# Fitting a nanobody to HPr

A protein surface that mixes charged and greasy side chains poses an awkward problem: a binder must cover the greasy ones without stripping the charges of water and leaving them unpaired. Here that surface belongs to the phosphocarrier protein HPr of *Treponema pallidum*. Every structure and binding effect below is computed rather than measured.

The target sequence: MVVKTVRVLNRAGVHARPAALIVQAASRFDSKIMLVRDTIRVNAKSIMGVMAMAAGCGSELELVVEGPDEVAALSAIERLFQNKFEEE

The starting nanobody: EVQLVESGGGLVQPGRSLTLSCAASGFTVSTSMMGWYRQAPGKQRELVAAIRSGSTGVADSVKGRFTISRDNAKNSIYLQMNSLRPEDTALYYCARYGWTDSDGELIVWGQGTQVTVSS

Predicted starting complex, target first:
């Protein structure tokens, strides 16, 4: 199990397009991938879950990954946040 | 009903150790994803450690100092905190994550146990 804090850096936050990017990337891995924002925990492989998190710019999220490919999965999701989902 | 009861908090001097306990009822800890969180005054609640099956993870800020463990017979999880520092002062919460394959679930929190590290 690997855990890391990620921060939402794009101005628009985790709206439909960033949510789709997260789900697409997460779905490539066998590991369980969770994002935690305060009192809500979402499955990063679920578009409904990621959208319900409603994470705005500046939000800090806990990324929790557990499984056979957890290191690669953590890196892939972390890169999306670091690259601002290819947005401003 | 799912309930989590933390205990073991207190006032300790820097460099000392504490063990936090979390007794669970209404579910089986061995089949759940569980964690310890902390919240210092004026800060967001942060994940400290998590456990699922035989796998554990700890936050970078406590790596090498804190260890999460589970006792299935007592339906409990523990946080061993070694080499405590003033910055570890916080309200510590036990948490149960819901089923990880669902779209999203609310985290069930305990009431918290205060840890204060001070001279």
């Amino acid at each position: 199990m690997v855990v890391k804090t990620v921060r939402v850096l794009n101005r628009a936050g985790v709206h439909a397009r960033p949510a789709a990017l997260i789900v697409q990337a997460a779905s490539r891995f066998d590991s369980k991938i969770m994002l935690v924002r305060d009192t809500i925990r979402v499955n990063a492989k679920s578009i409904m879950g990621v959208m319900a998190m409603a994470a705005g710019c500046g939000s800090e999220l806990e990324l929790v990954v557990e499984g056979p490919d957890e290191v690669a999965a953590l890196s892939a999701i972390e890169r999306l946040f670091q690259n601002k989902f290819e947005e401003e | 009903e799912v309930q989590l009861v933390e205990s073991g908090g207190g006032l300790v001097q820097p460099g000392r150790s504490l063990t936090l306990s979390c007794a669970a009822s209404g579910f089986t800890v061995s089949t759940s994803m569980m964690g310890w969180y902390r919240q210092a005054p004026g800060k967001q609640r942060e994940l400290v450690a998590a456990i699922r099956s035989g796998s554990t993870g700890v936050a970078d800020s406590v790596k090498g100092r804190f260890t999460i463990s589970r006792d299935n017979a007592k339906n409990s999880i523990y946080l061993q905190m070694n080499s405590l520092r003033p910055e570890d002062t916080a309200l510590y919460y036990c948490a149960r994550y819901g089923w990880t394959d669902s779209d999203g679930e609310l985290i069930v929190w305990g009431q918290g146990t205060q840890v204060t590290v001070s001279s």

Numbering runs sequentially along each chain, with no antibody scheme. Substitutions are always in the nanobody, and each step is compared with the baseline, the best design so far.

## The CDR2 and CDR3 loops

Is there any binding penalty from T to D at position 100 and E to D at position 105, both in CDR3? The start has no reliable placement on HPr, so their contacts are unknown. None is predicted, and no bonus either. The placement stays uncertain, and the baseline stands.

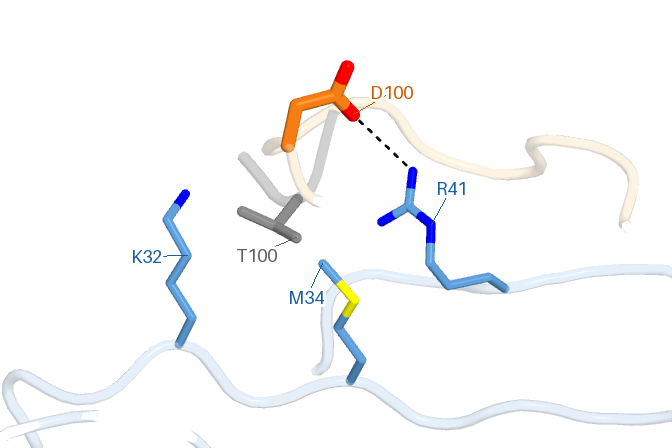
T to D at position 100 near HPr's K32, M34 and R41, with the old side chain gray, the new one orange and target residues blue. Each close-up shows one of several predicted models, with close polar atoms joined by dashes; the text follows the consensus of the predictions, so the two can differ.

Would R to Q at position 52, in CDR2, and W to E at position 99, in CDR3, disrupt binding? Probably so, the prediction says. A positive charge and a large ring disappear, but neither design has dependable contacts to explain the result.

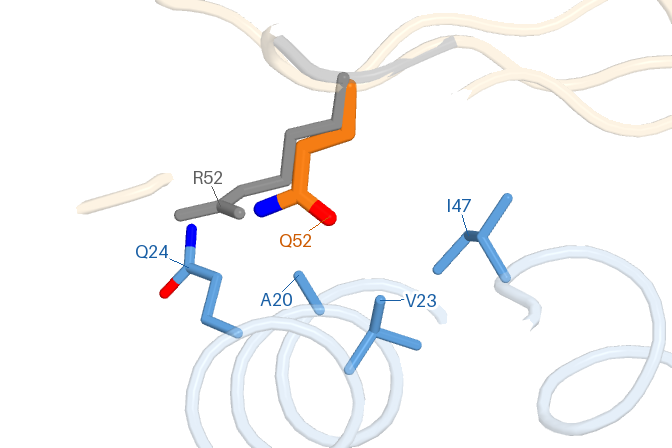
R to Q at position 52, with the old binder overlaid on the new pose near HPr's A20, V23, Q24 and I47.

What would you expect from T to I at position 56, in CDR2, with E to G at position 105? Predicted binding probably weakens. The model settles on no clear pose, leaving the cause open.

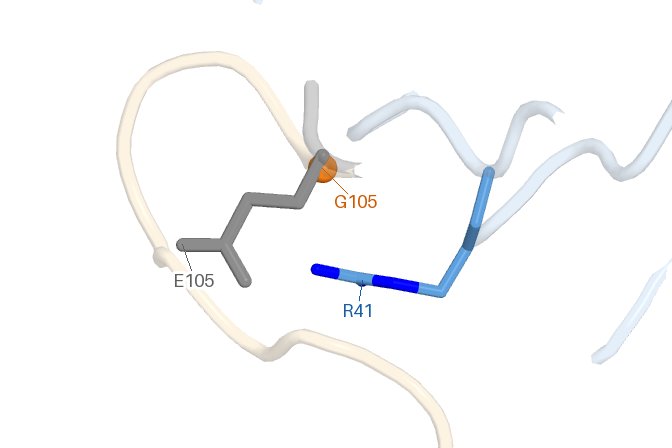
E to G at position 105 beside HPr's R41.

Is there a cost to D to H at position 103 with E to I at position 105? Probably, according to the model. CDR3 gives up negative charge, though without a trustworthy pose that cannot be tied to any contact.

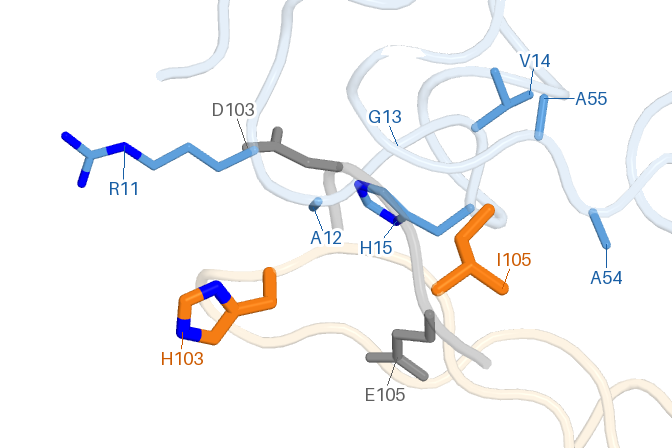
D to H at position 103 and E to I at position 105, with the old binder overlaid on the new pose near HPr's R11 through H15.

Would R to N at position 52 and W to F at position 99 upset binding? The computed answer is probably yes. Position 99 stays aromatic, but the placement is again too uncertain to interpret. The start remains the baseline.

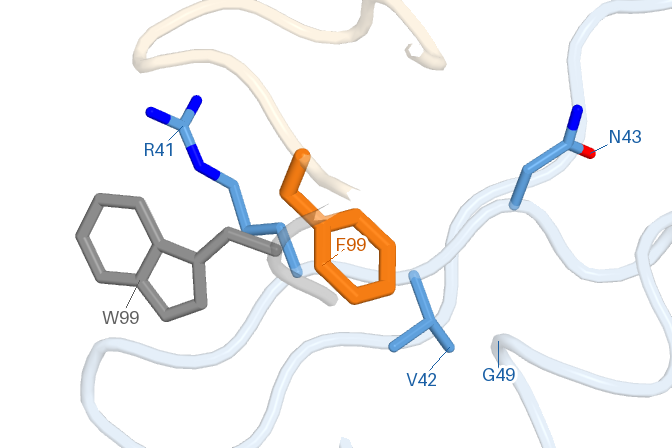
W to F at position 99, with the old binder overlaid on the new pose near HPr's R41, V42, N43 and G49.

What might G to D at position 98 and G to V at position 104 do, replacing CDR3 glycines whose contacts are unknown? They greatly strengthen predicted binding, and this design becomes the baseline. A well-defined pose appears, with the D98 backbone hydrogen-bonding to HPr's R41 and V104 resting against HPr's I40 and V42. Losing glycines may steady the loop while valine covers a greasy patch, but neither substitution can be credited alone.

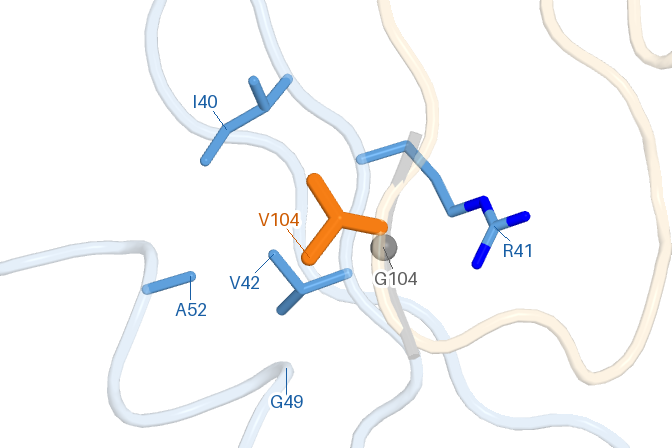
G to V at position 104 among HPr's I40, R41, V42, G49 and A52.

## Around HPr's V36, T39 and E66

Any penalty from Y to W at position 97 and I to M at position 107? Both old residues touch HPr's V36 and R41, and I107 also lies against its T39 and I40. Yes, a large one is predicted. W97 loses the target's V36, M107 loses its R41, and the nanobody's framework Q44 stops leaning on its E60. The new shapes may fit this shared surface poorly.

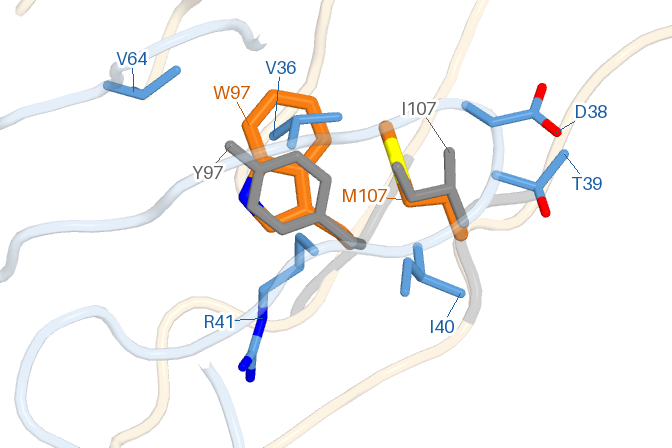
Y to W at position 97 and I to M at position 107 near HPr's V36, T39, I40 and R41.

Would R to F at position 52 and E to W at position 105 disrupt binding? R52 forms a salt bridge with HPr's E66, while E105 lies against HPr's R41 and pairs with its backbone. Yes, modelled binding suffers badly, and the pose becomes uncertain. Phenylalanine cannot keep the salt bridge, a plausible cause, though tryptophan's bulk could also contribute.

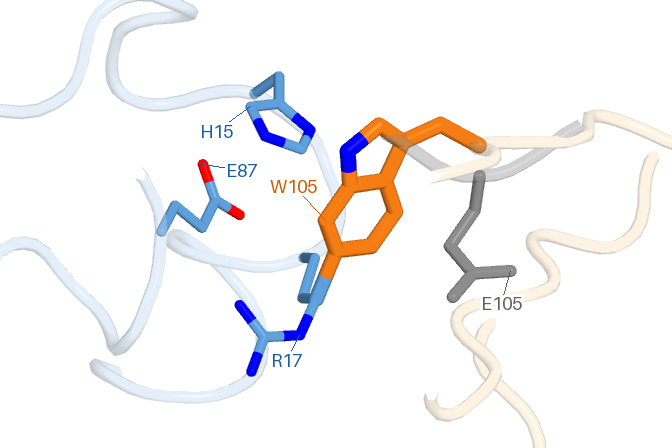
E to W at position 105, with the old binder overlaid on the new pose near HPr's H15, R17 and E87.

How should binding respond to V to Y at position 58 and Y to F at position 97? V58 only grazes HPr's V3, and Y97 sits against its V36 and R41. Binding is predicted to be far weaker. Y58 still just brushes the target, while F97 shifts to HPr's M34. The nanobody's S55 loses its hydrogen bond to HPr's E66, and R52 approaches the similarly charged K32 of HPr. That rearrangement may explain the loss, whichever substitution drives it.

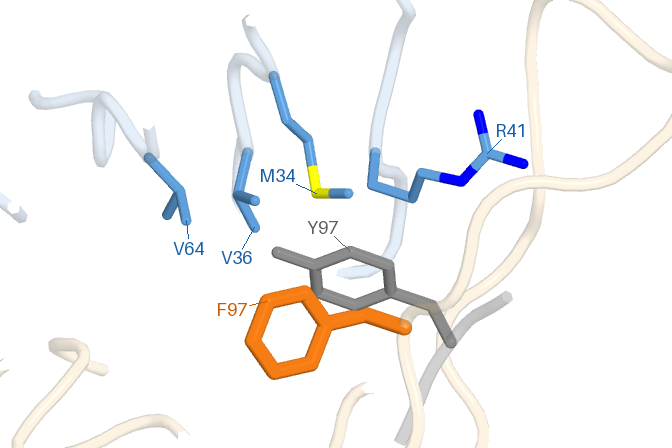
Y to F at position 97 near HPr's M34, V36, R41 and V64.

Does I to L at position 107 alone carry a penalty? Isoleucine contacts HPr's V36, T39, I40 and R41. Yes, the computed penalty is large. Leucine keeps a backbone hydrogen bond with the target's T39 but no longer nestles against it, and framework Y37 and Q44 lose contact with HPr's V36 and E60, respectively. These side chains are isomers, so shape appears to matter beyond greasiness.

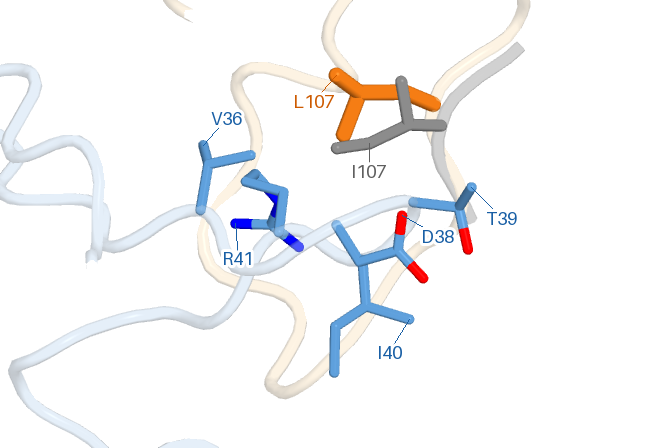
I to L at position 107 near HPr's V36 and D38 through R41.

## Along HPr's R41 strand

Would D to P at position 103 disturb binding? D103 touches and hydrogen-bonds to HPr's S46, and pairs with the backbone of its N43. No, predicted binding improves slightly, and the proline joins the baseline. It keeps these contacts except the hydrogen bond to S46. Meanwhile V104 reaches HPr's G49, and Q44 bonds to the backbone of HPr's G58. Proline's ring may help hold the loop in its bound shape.

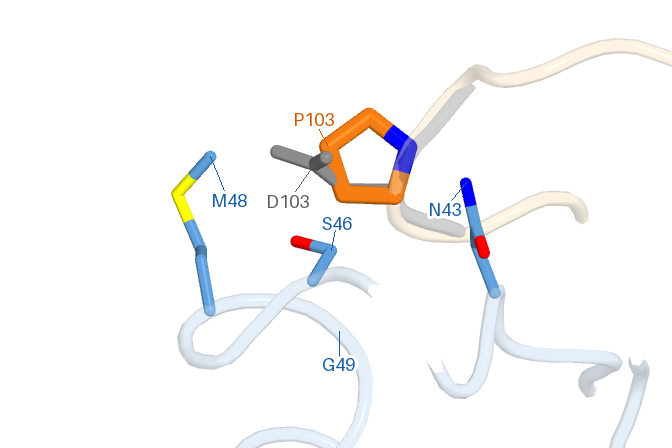
D to P at position 103 near HPr's N43, S46, M48 and G49.

What would you now expect from T to D at position 100 and E to D at position 105? T100 hydrogen-bonds to HPr's R41, which E105 meets through packing and backbone pairing. Modelled binding strengthens slightly, and both substitutions carry forward. D100 forms a salt bridge with that arginine, while D105 keeps only the backbone bond and V104 slips off HPr's V42 and G49. The charge pair may outweigh the lost packing. The same substitutions make no clear difference in the starting design, perhaps because they need a settled loop.

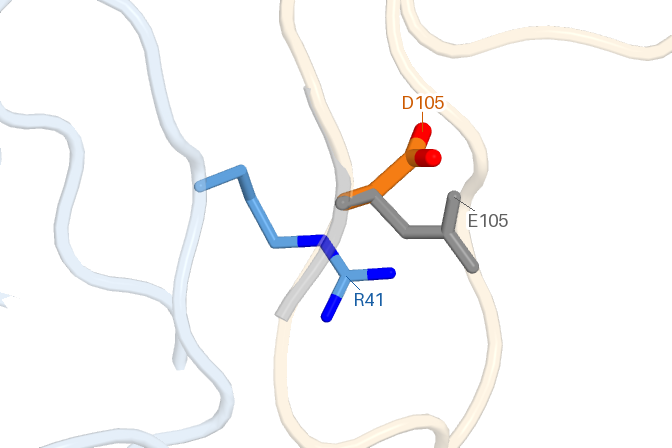
E to D at position 105 beside HPr's R41.

Is there a price for Y to G at position 97 and I to T at position 107, whose side chains together cover HPr's V36 and T39 through R41? Yes, the predicted price is steep. G97 offers only a backbone hydrogen bond to the target's R41, and T107 makes no lasting contact. Removing so much nonpolar surface is the likely reason.

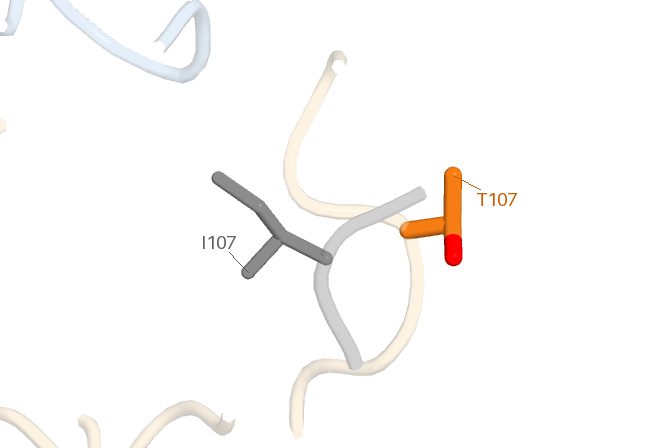
I to T at position 107, with the old binder overlaid on the new pose and no target residue near enough to draw.

Would S to E at position 102 and V to M at position 104 disrupt binding? S102 hydrogen-bonds to HPr's R41 through both backbone and side chain, and V104 touches HPr's I40. No, computed binding looks undisturbed, and the baseline stays. E102 keeps only the backbone bond and M104 adds HPr's V42, while I107 loses HPr's V36 and R41. Gains and losses may cancel.

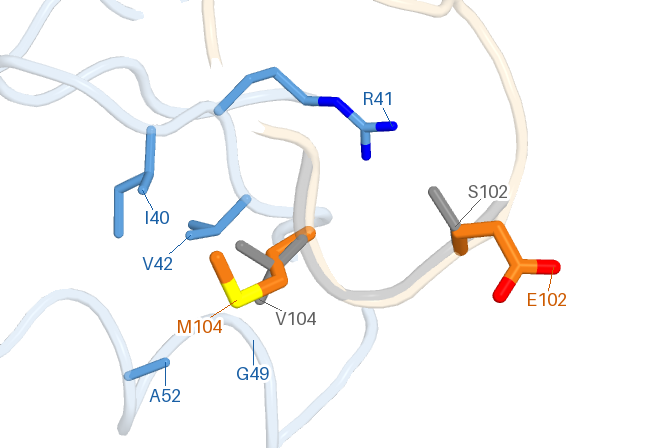
S to E at position 102 and V to M at position 104 near HPr's I40, R41 and V42.

What, if anything, should Y to T at position 97 and D to G at position 105 do? Y97 rests on HPr's V36 and R41, and D105 pairs with that arginine's backbone. Next to nothing is predicted, so the baseline holds. T97 still touches the target's R41, and G105 keeps the backbone bond, which needs no side chain. The nanobody's S55 loses contacts with HPr's M1 and E66, but its A50 and R52 gain packing there, perhaps compensating.

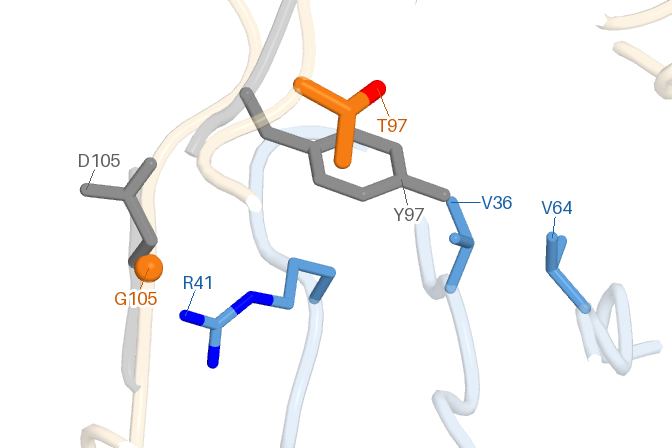
Y to T at position 97 and D to G at position 105 near HPr's V36, R41 and V64.

## The whole interface

The best design carries D98, D100, P103, V104 and D105, and is predicted to bind far better than the start.

Its sequence: EVQLVESGGGLVQPGRSLTLSCAASGFTVSTSMMGWYRQAPGKQRELVAAIRSGSTGVADSVKGRFTISRDNAKNSIYLQMNSLRPEDTALYYCARYDWDDSPVDLIVWGQGTQVTVSS

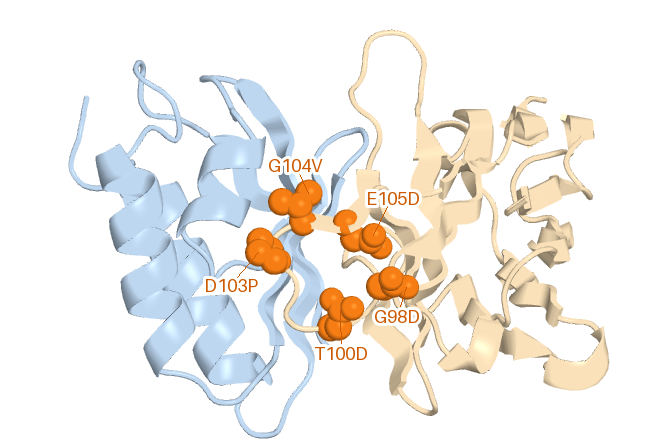
The whole complex, with HPr pale blue, the nanobody pale orange and side chains that differ from the start as orange spheres.

The predictions favor a CDR3 that runs along HPr's strand, pairing the backbones of positions 103, 105 and 107 with the target's N43, R41 and T39. They prefer isoleucine at 107 and, mildly, proline at 103. They also favor aspartate at 98 together with a nonpolar residue at 104, where valine and methionine both fit the models. Position 97 accommodates tyrosine or, alongside glycine at 105, threonine.

Around that core, the favored design matches charges: D100 with HPr's R41, D101 with its K32, and R52 with its E66. The nanobody's W99 covers HPr's M34 and V64, though none of these residues is tested alone.

The clearest thing to avoid is reshaping position 107, where even leucine is predicted to be costly. Paired substitutions also argue against replacing R52 or W99, or leaving glycine at both 98 and 104.